Engineer: The target is a bacterial response regulator receiver protein: MKSIRKIIVVEDEALTAMNLKLQLARFGYNVSNIVPTGEEAIASIEQENPDLILMDIRLAGMLNGIETARQIQTTHKDLPIIFMTGYTDPELQKQAEQLHPLAYVIKPVNIQELKTIISDACIFRSAK

The starting binder is an antibody Fv: VH: QVQLQQSDAELVKPGASVKISCKASGYKFTNYRMHWAKQKPEQGLEWIGYIVPLIGITKYNEKFKGKATLTADKSSSTAYMQLNSLTSEDSAVYFCKREFLPHWGQGTTLTVSS VL: DIQMTQSPASLSVSVGETVTITCRASENINNRLAWYQQKQGKSPQLLVYAADNLADGVPSRFSGSGSGTQYSLKINSLQSEDFGSYYCQHYQKTILTFGGGTRLEIK

Folding the sequences together gives this model.
Amino acid sequence: MKSIRKIIVVEDEALTAMNLKLQLARFGYNVSNIVPTGEEAIASIEQENPDLILMDIRLAGMLNGIETARQIQTTHKDLPIIFMTGYTDPELQKQAEQLHPLAYVIKPVNIQELKTIISDACIFRSAK
Amino acid sequence: QVQLQQSDAELVKPGASVKISCKASGYKFTNYRMHWAKQKPEQGLEWIGYIVPLIGITKYNEKFKGKATLTADKSSSTAYMQLNSLTSEDSAVYFCKREFLPHWGQGTTLTVSS
Amino acid sequence: DIQMTQSPASLSVSVGETVTITCRASENINNRLAWYQQKQGKSPQLLVYAADNLADGVPSRFSGSGSGTQYSLKINSLQSEDFGSYYCQHYQKTILTFGGGTRLEIK
């Protein structure tokens, strides 16, 4: 049985993050936390034990989304990450792929496409 | 419904190049990695590499670096694999395969013959 | 790179028999293992994912098992349509590696 139920959203634009939370809730996903920085994301993951992270590649604070994801993978190797990205910054996108993310979505995020990606990717990760 | 329609079989001479296409439909082409695999007659499947169509990044099996070049055209939802400097060792069926598990193209047979 | 070793390479069996095919990974693949059936001239068709989950429409005589580095596909009460080739595949991260395949032939 697949079970993505708890999601952390890492996004420094508050209206964007709240809109994602509301839209995901309509499809039965619980956004248990929204954090604006990589540092807060790392702390939130230890506390929340999420099933999936939606991570903006570009973040405010000391860490960008790539550096944040790299640190998360040190202690949570199988935690899937979907990067939210713009069309720009090919160097960051190249670095992101080295982390083997579950998927990418282009901002502004189309919620139907996101739901489909989560379903497709996560069906095959669960044993039961 | 997801469909991956590959280009027709090719008969080419040694030293030539060929470009095999894989046209995707029934899903958002840019959201999924596209893999390619090689299968020689009575032999197993070998992974060639993938492309991330959204961002253009490729990853290759070391064995196929220099042999295969993967590209994607987002506007036509089509992935391409070019094979260069063909030899008889390149004669095989080539598949495109969408990331995740069940979605394969029908295969393109390449025959390299003098 | 994760190596996949599949055995046996071929089997000659009769309808009604039970068959077991094995696949060994060179490192832990966290149950991210698929089994495919391939008929001659066709593309691979998914049978099992996540080591032990049957894909939609696959008969219950197929079953997968295993964990860590060792995995098996079992076919109970073989039917005539089950002859063909079988492949395991890991999907740990984004790189794919296939087993060498098992050709299942009618005796």

Where do they meet?

Analyst: The site runs from a target helix carrying Gln93 and Glu97, through the His100–Leu102 loop and a strand bearing Tyr104, to a helix with Ile117, Asp120 and Phe124. Binder residues take H: or L: for the heavy or light chain and are numbered sequentially along each, while target residues have no prefix. None of these binders has been made or assayed, so all structures and outcomes are predictions.

Engineer: What does H:L54Y/L:R32K/L:D52G do?

Analyst: It underperforms the starting design in silico. H:Leu54 lies against Tyr104 and Ile106; tyrosine keeps Ile106 and hydrogen-bonds to the Gly86 backbone, but gives up Tyr104. L:Lys32 loses the arginine's salt bridge to Asp78, and L:52 makes no lasting contact either way. The losses may outweigh the new bond.

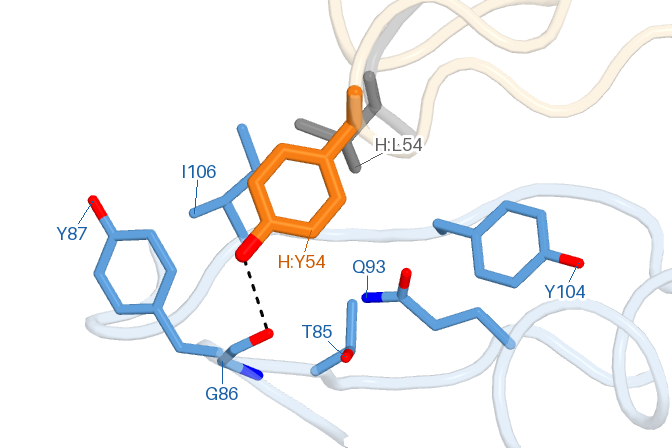
H:L54Y near Gly86, Tyr104 and Ile106, with the old side chain gray, the new one orange and target residues blue. The close-ups each come from a single predicted structure, whose polar contacts are dashed; the text counts only contacts that most of the models share.

Engineer: What about H:V52A/H:I55R/L:T94S?

Analyst: The calculation strongly disfavors it. Originally H:Val52 rests on Glu97 and Tyr104, H:Ile55 on Gln93 and Tyr104, and L:Thr94 hydrogen-bonds to His100. The variant cannot be placed reliably, so its contacts are unknown. Shrinking one nonpolar neighbor of Tyr104 and charging another plausibly spoils that patch.

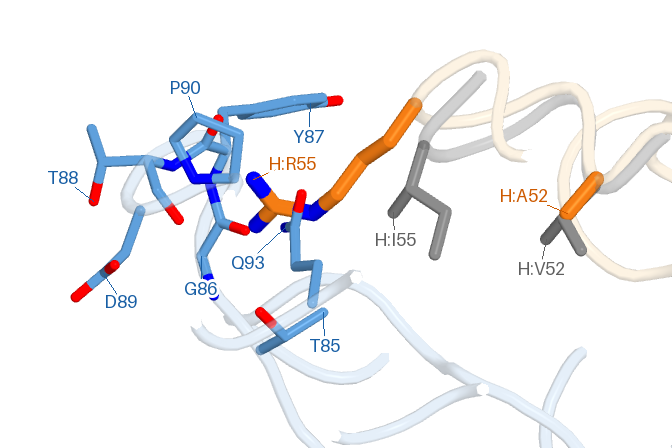
H:V52A/H:I55R laid onto the earlier design's pose, near Thr85, Asp89 and Gln93.

Engineer: And H:T58A/L:T94H?

Analyst: Predicted affinity is higher, making this the best design so far. Where threonine engages only His100, L:His94 hydrogen-bonds to the backbone of His100 and Pro101 and packs against His100 and Leu102. H:58 has no stable contact before or after, and H:Pro102 slips off Phe124. The histidine's longer reach into the loop is the likelier cause, though neither replacement appears alone.

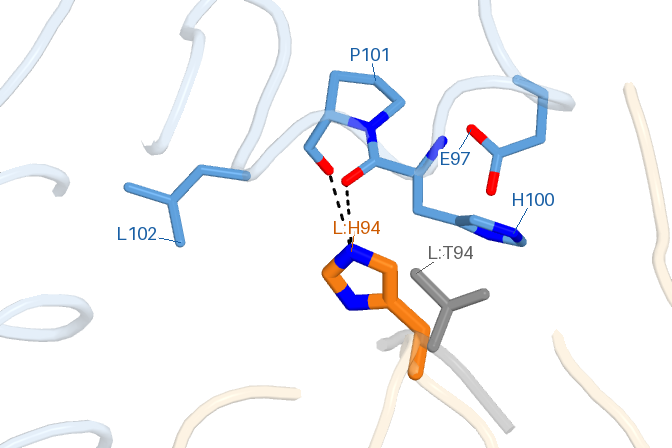
L:T94H beside His100, Pro101 and Leu102.

Engineer: On that background, how does H:N31Y/H:F100R/L:D52Y fare?

Analyst: It is much less likely to bind, by the model, and yields no trustworthy complex. H:Asn31 only grazes the target and L:Asp52 has no regular partner, but H:Phe100 sits among Leu102, Asp120, Ala121 and Phe124. A charge in that largely nonpolar pocket is my main suspect.

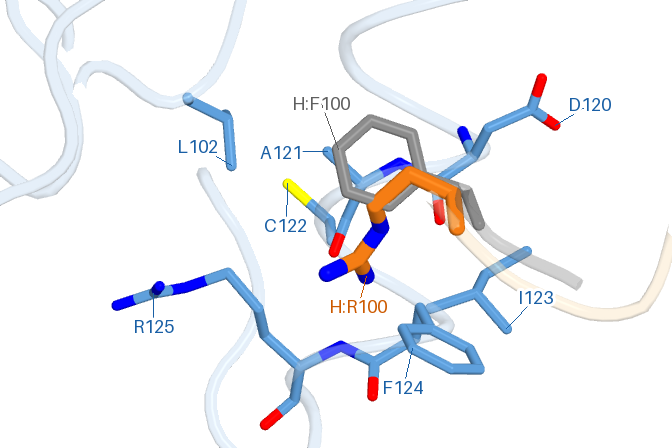
H:F100R laid onto the earlier design's pose, among Leu102, Asp120, Ala121 and Phe124.

Engineer: What happens with H:L101D/L:A50I/L:K93Q?

Analyst: Predicted affinity is lower than for the best design so far. L:Ile50 presses on Ile123, Phe124 and Ser126, where alanine makes only light contact. L:Gln93 keeps the lysine's contact with His100, and H:Asp101, like leucine, just brushes Phe124. However, the L:Arg32 salt bridge to Asp78 disappears. That loss, or the cost of a carboxylate near an aromatic ring, may outweigh the added packing.

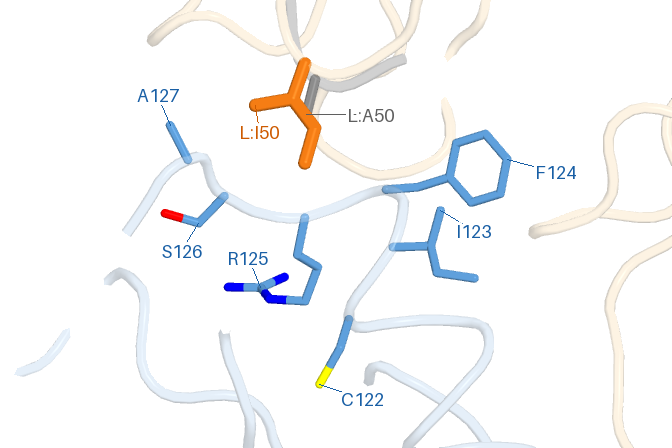
L:A50I near Ile123, Phe124 and Ser126.

Engineer: How about H:Y32W/H:R33G?

Analyst: It is predicted to be strongly deleterious, with no dependable bound structure. H:Tyr32 lies on Ile117 and hydrogen-bonds to Asp120. H:Arg33 forms a salt bridge with Glu97 and hydrogen bonds to the backbone of Pro101 and Leu102. Tryptophan lacks the hydroxyl and glycine has no side chain, so both sets of polar contacts probably suffer.

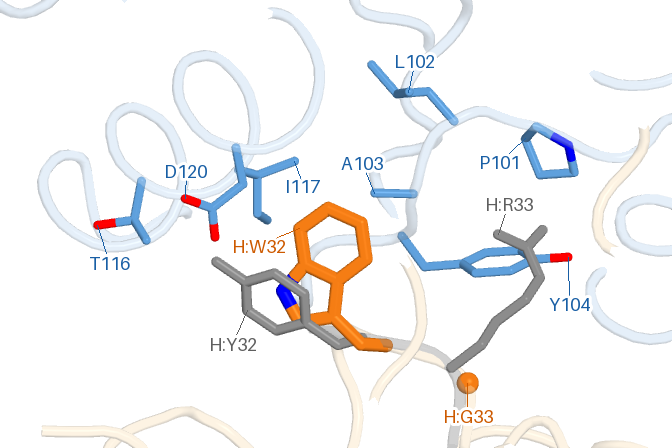
H:Y32W/H:R33G with Pro101, Leu102, Ile117 and Asp120.

Engineer: What does L:N31Y do?

Analyst: It is predicted to be roughly neutral and is not kept. The asparagine touches Ala127, whereas tyrosine touches Lys128, which also gains a salt bridge with L:Asp52. Contacts at the target's very end may be too mobile to add much.

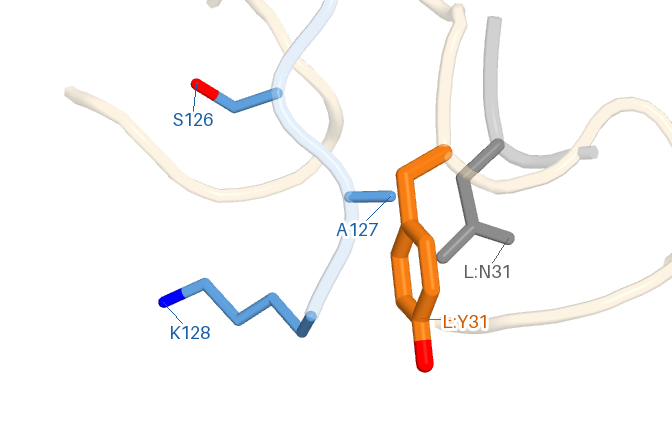
L:N31Y beside Ser126, Ala127 and Lys128.

Engineer: And H:R33P by itself?

Analyst: It underperforms badly in silico, and the model finds no convincing placement. Proline can neither pair with Glu97 nor donate the arginine's hydrogen bonds to the loop backbone, and it may also distort CDR-H1. Here the effect belongs to a single position.

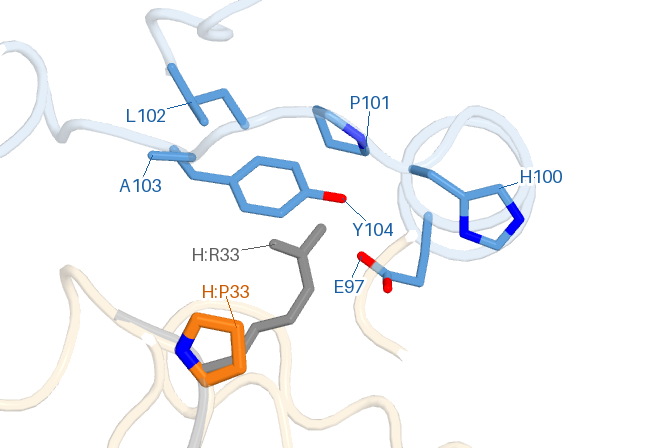
H:R33P near Glu97, Pro101 and Leu102.

Engineer: What about H:L101S?

Analyst: The calculation favors it, and it joins the best design so far. Both leucine and serine merely skim Phe124, so the contacts do not explain the gain. A small polar residue might simply suit this part of CDR-H3 better.

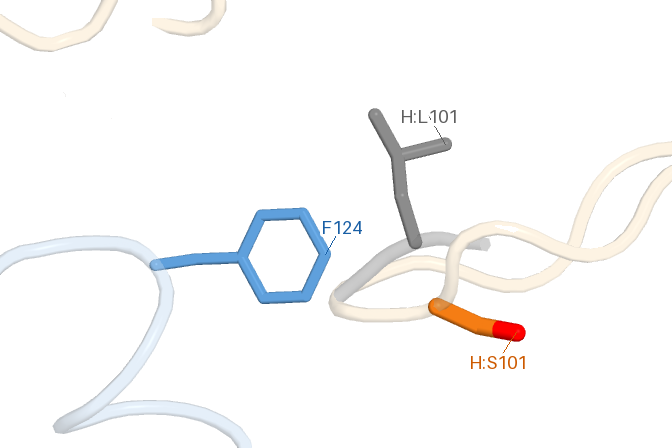
H:L101S next to Phe124.

Engineer: How does H:R98Y/L:A50I compare with that design?

Analyst: Its predicted affinity is far lower. H:Arg98 forms a salt bridge with Asp120, while tyrosine finds no lasting partner. L:Ile50 extends the alanine's Ser126 contact to Ile123 and Phe124, H:Lys28 pairs with Glu113, and H:Asn31 meets Ile117, yet these gains do not compensate. Losing the charge partner of Asp120 is a likely cause, although L:A50I appears in two disfavored variants and may contribute.

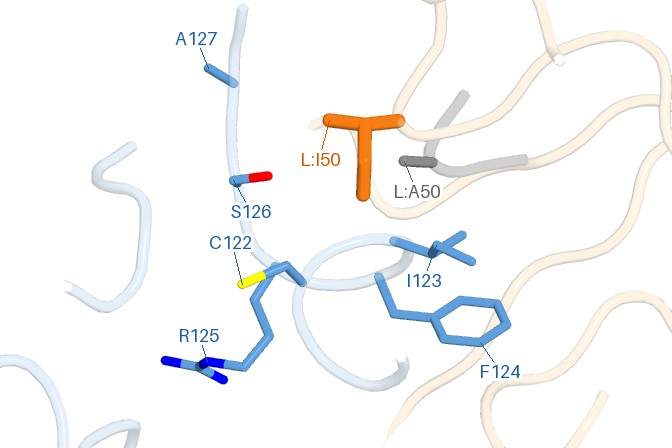
L:A50I with Ile123, Phe124 and Ser126.

Engineer: What comes of H:Y32L/H:R33P?

Analyst: This variant is heavily disfavored by the calculation. H:Leu32 touches Ala103 and Ile117 but loses the tyrosine's bond to Asp120, and H:Pro33 keeps none of the arginine's contacts. H:Tyr50 also stops packing against Glu97, and L:His94 against Leu102. H:Asn31 gains Ile117 and a backbone hydrogen bond with Tyr104, apparently too little to replace the polar anchors.

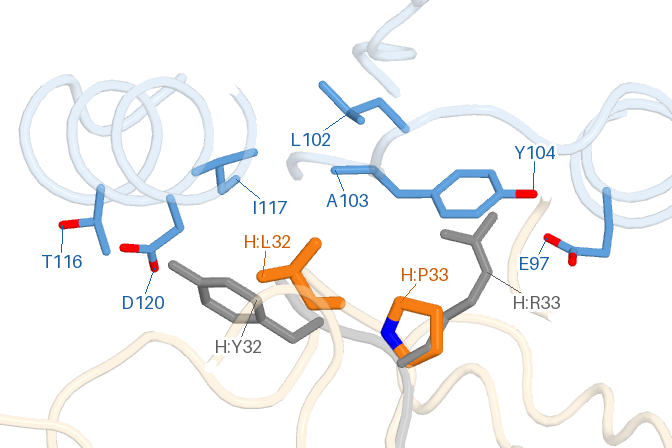
H:Y32L/H:R33P among Glu97, Ala103, Ile117 and Asp120.

Engineer: And H:T30E/L:Y49N?

Analyst: Predicted affinity is about unchanged, so the best design so far stands. H:30 trades a faint contact with Tyr104 for one with Ile106. In the framework, L:Asn49 keeps the tyrosine's Phe124 contact but loses Ile123. Meanwhile Glu113 gains a salt bridge with H:Lys28 and a hydrogen bond with H:Asn31. These peripheral changes may cancel out.

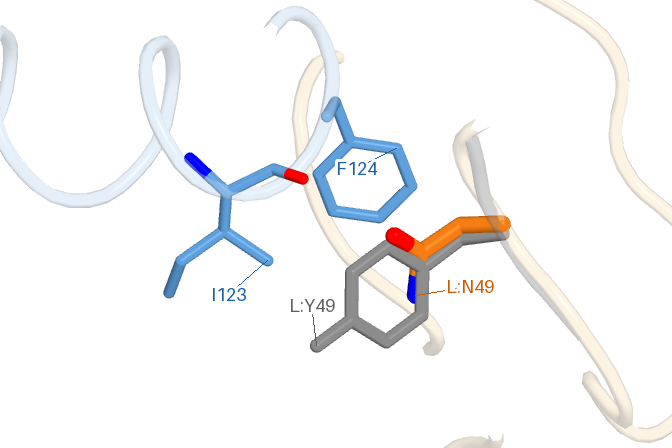
L:Y49N beside Ile123 and Phe124.

Engineer: What does H:I55F/L:Y91L/L:Q92L do?

Analyst: It outperforms the best design so far in silico and takes its place. H:Phe55 meets Gln93 and Tyr104 as isoleucine does, perhaps more fully with its broad ring. L:Leu91 gives up the tyrosine's packing and backbone hydrogen bond with Phe124, and L:92 has no stable contact in either form. Elsewhere, H:Asn31 gains Ile117, H:Ile57 gains Gln93 and H:Pro102 regains Phe124, while L:Arg32 loses Asp78 and L:Tyr49 loses Phe124. The heavy chain seems to settle closer, but no single replacement can be credited.

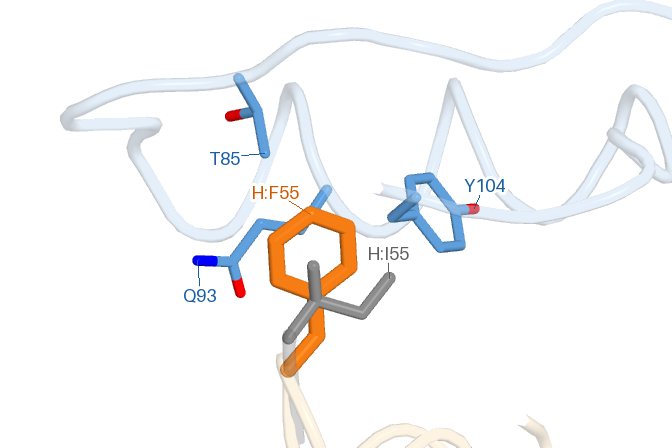
H:I55F near Thr85, Gln93 and Tyr104.

Engineer: How about H:N31V/H:Y32I/H:F55T?

Analyst: By the model, it is far less likely to bind. H:Val31 retains the asparagine's Ile117 contact, but H:Ile32 loses Asp120 and hardly reaches Ile117. H:Thr55 keeps Gln93 without Tyr104, and H:Val52 comes off Glu97. Short branched side chains probably cannot span the gaps that the two rings fill.

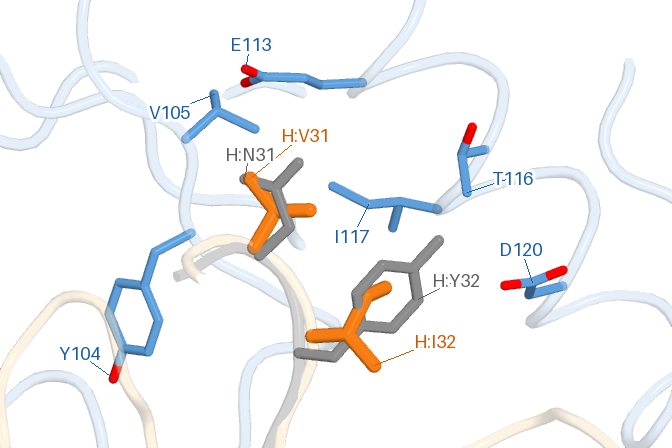
H:N31V/H:Y32I near Glu113, Ile117 and Asp120.

Engineer: Which design is best overall?

Analyst: The one carrying H:I55F/H:T58A/H:L101S/L:Y91L/L:Q92L/L:T94H. Its predicted affinity is far higher than the starting design's, and its interface is modelled with confidence.

Its sequence is: VH: QVQLQQSDAELVKPGASVKISCKASGYKFTNYRMHWAKQKPEQGLEWIGYIVPLFGIAKYNEKFKGKATLTADKSSSTAYMQLNSLTSEDSAVYFCKREFSPHWGQGTTLTVSS VL: DIQMTQSPASLSVSVGETVTITCRASENINNRLAWYQQKQGKSPQLLVYAADNLADGVPSRFSGSGSGTQYSLKINSLQSEDFGSYYCQHLLKHILTFGGGTRLEIK

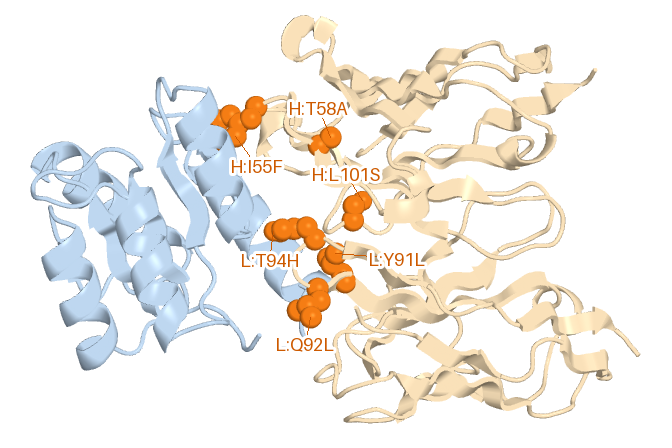
The whole final complex, with the target pale blue, the binder pale orange and side chains that differ from the start as orange spheres.

Engineer: So what does this target want from a binder?

Analyst: The predictions favor partners for its two acidic anchors: H:Arg33 for Glu97 and the nearby loop backbone, and H:Arg98 with the H:Tyr32 hydroxyl for Asp120. Of these, only H:Arg33 is supported by a lone replacement. Around them, the favored design covers Tyr104 with nonpolar H:Val52, H:Leu54 and H:Phe55, sets H:Phe100 between Leu102 and Phe124, and offers L:His94 as a hydrogen-bonding ring to the His100 loop. Serine is preferred over leucine at H:101.

The calculations argue against removing those arginines, putting proline at H:33 or replacing H:Tyr32. On the evidence of combined replacements, they also argue against shrinking or charging the nonpolar side chains over Tyr104, or charging H:100. Extra light-chain contacts toward the target's C-terminus bring no predicted gain in these variants.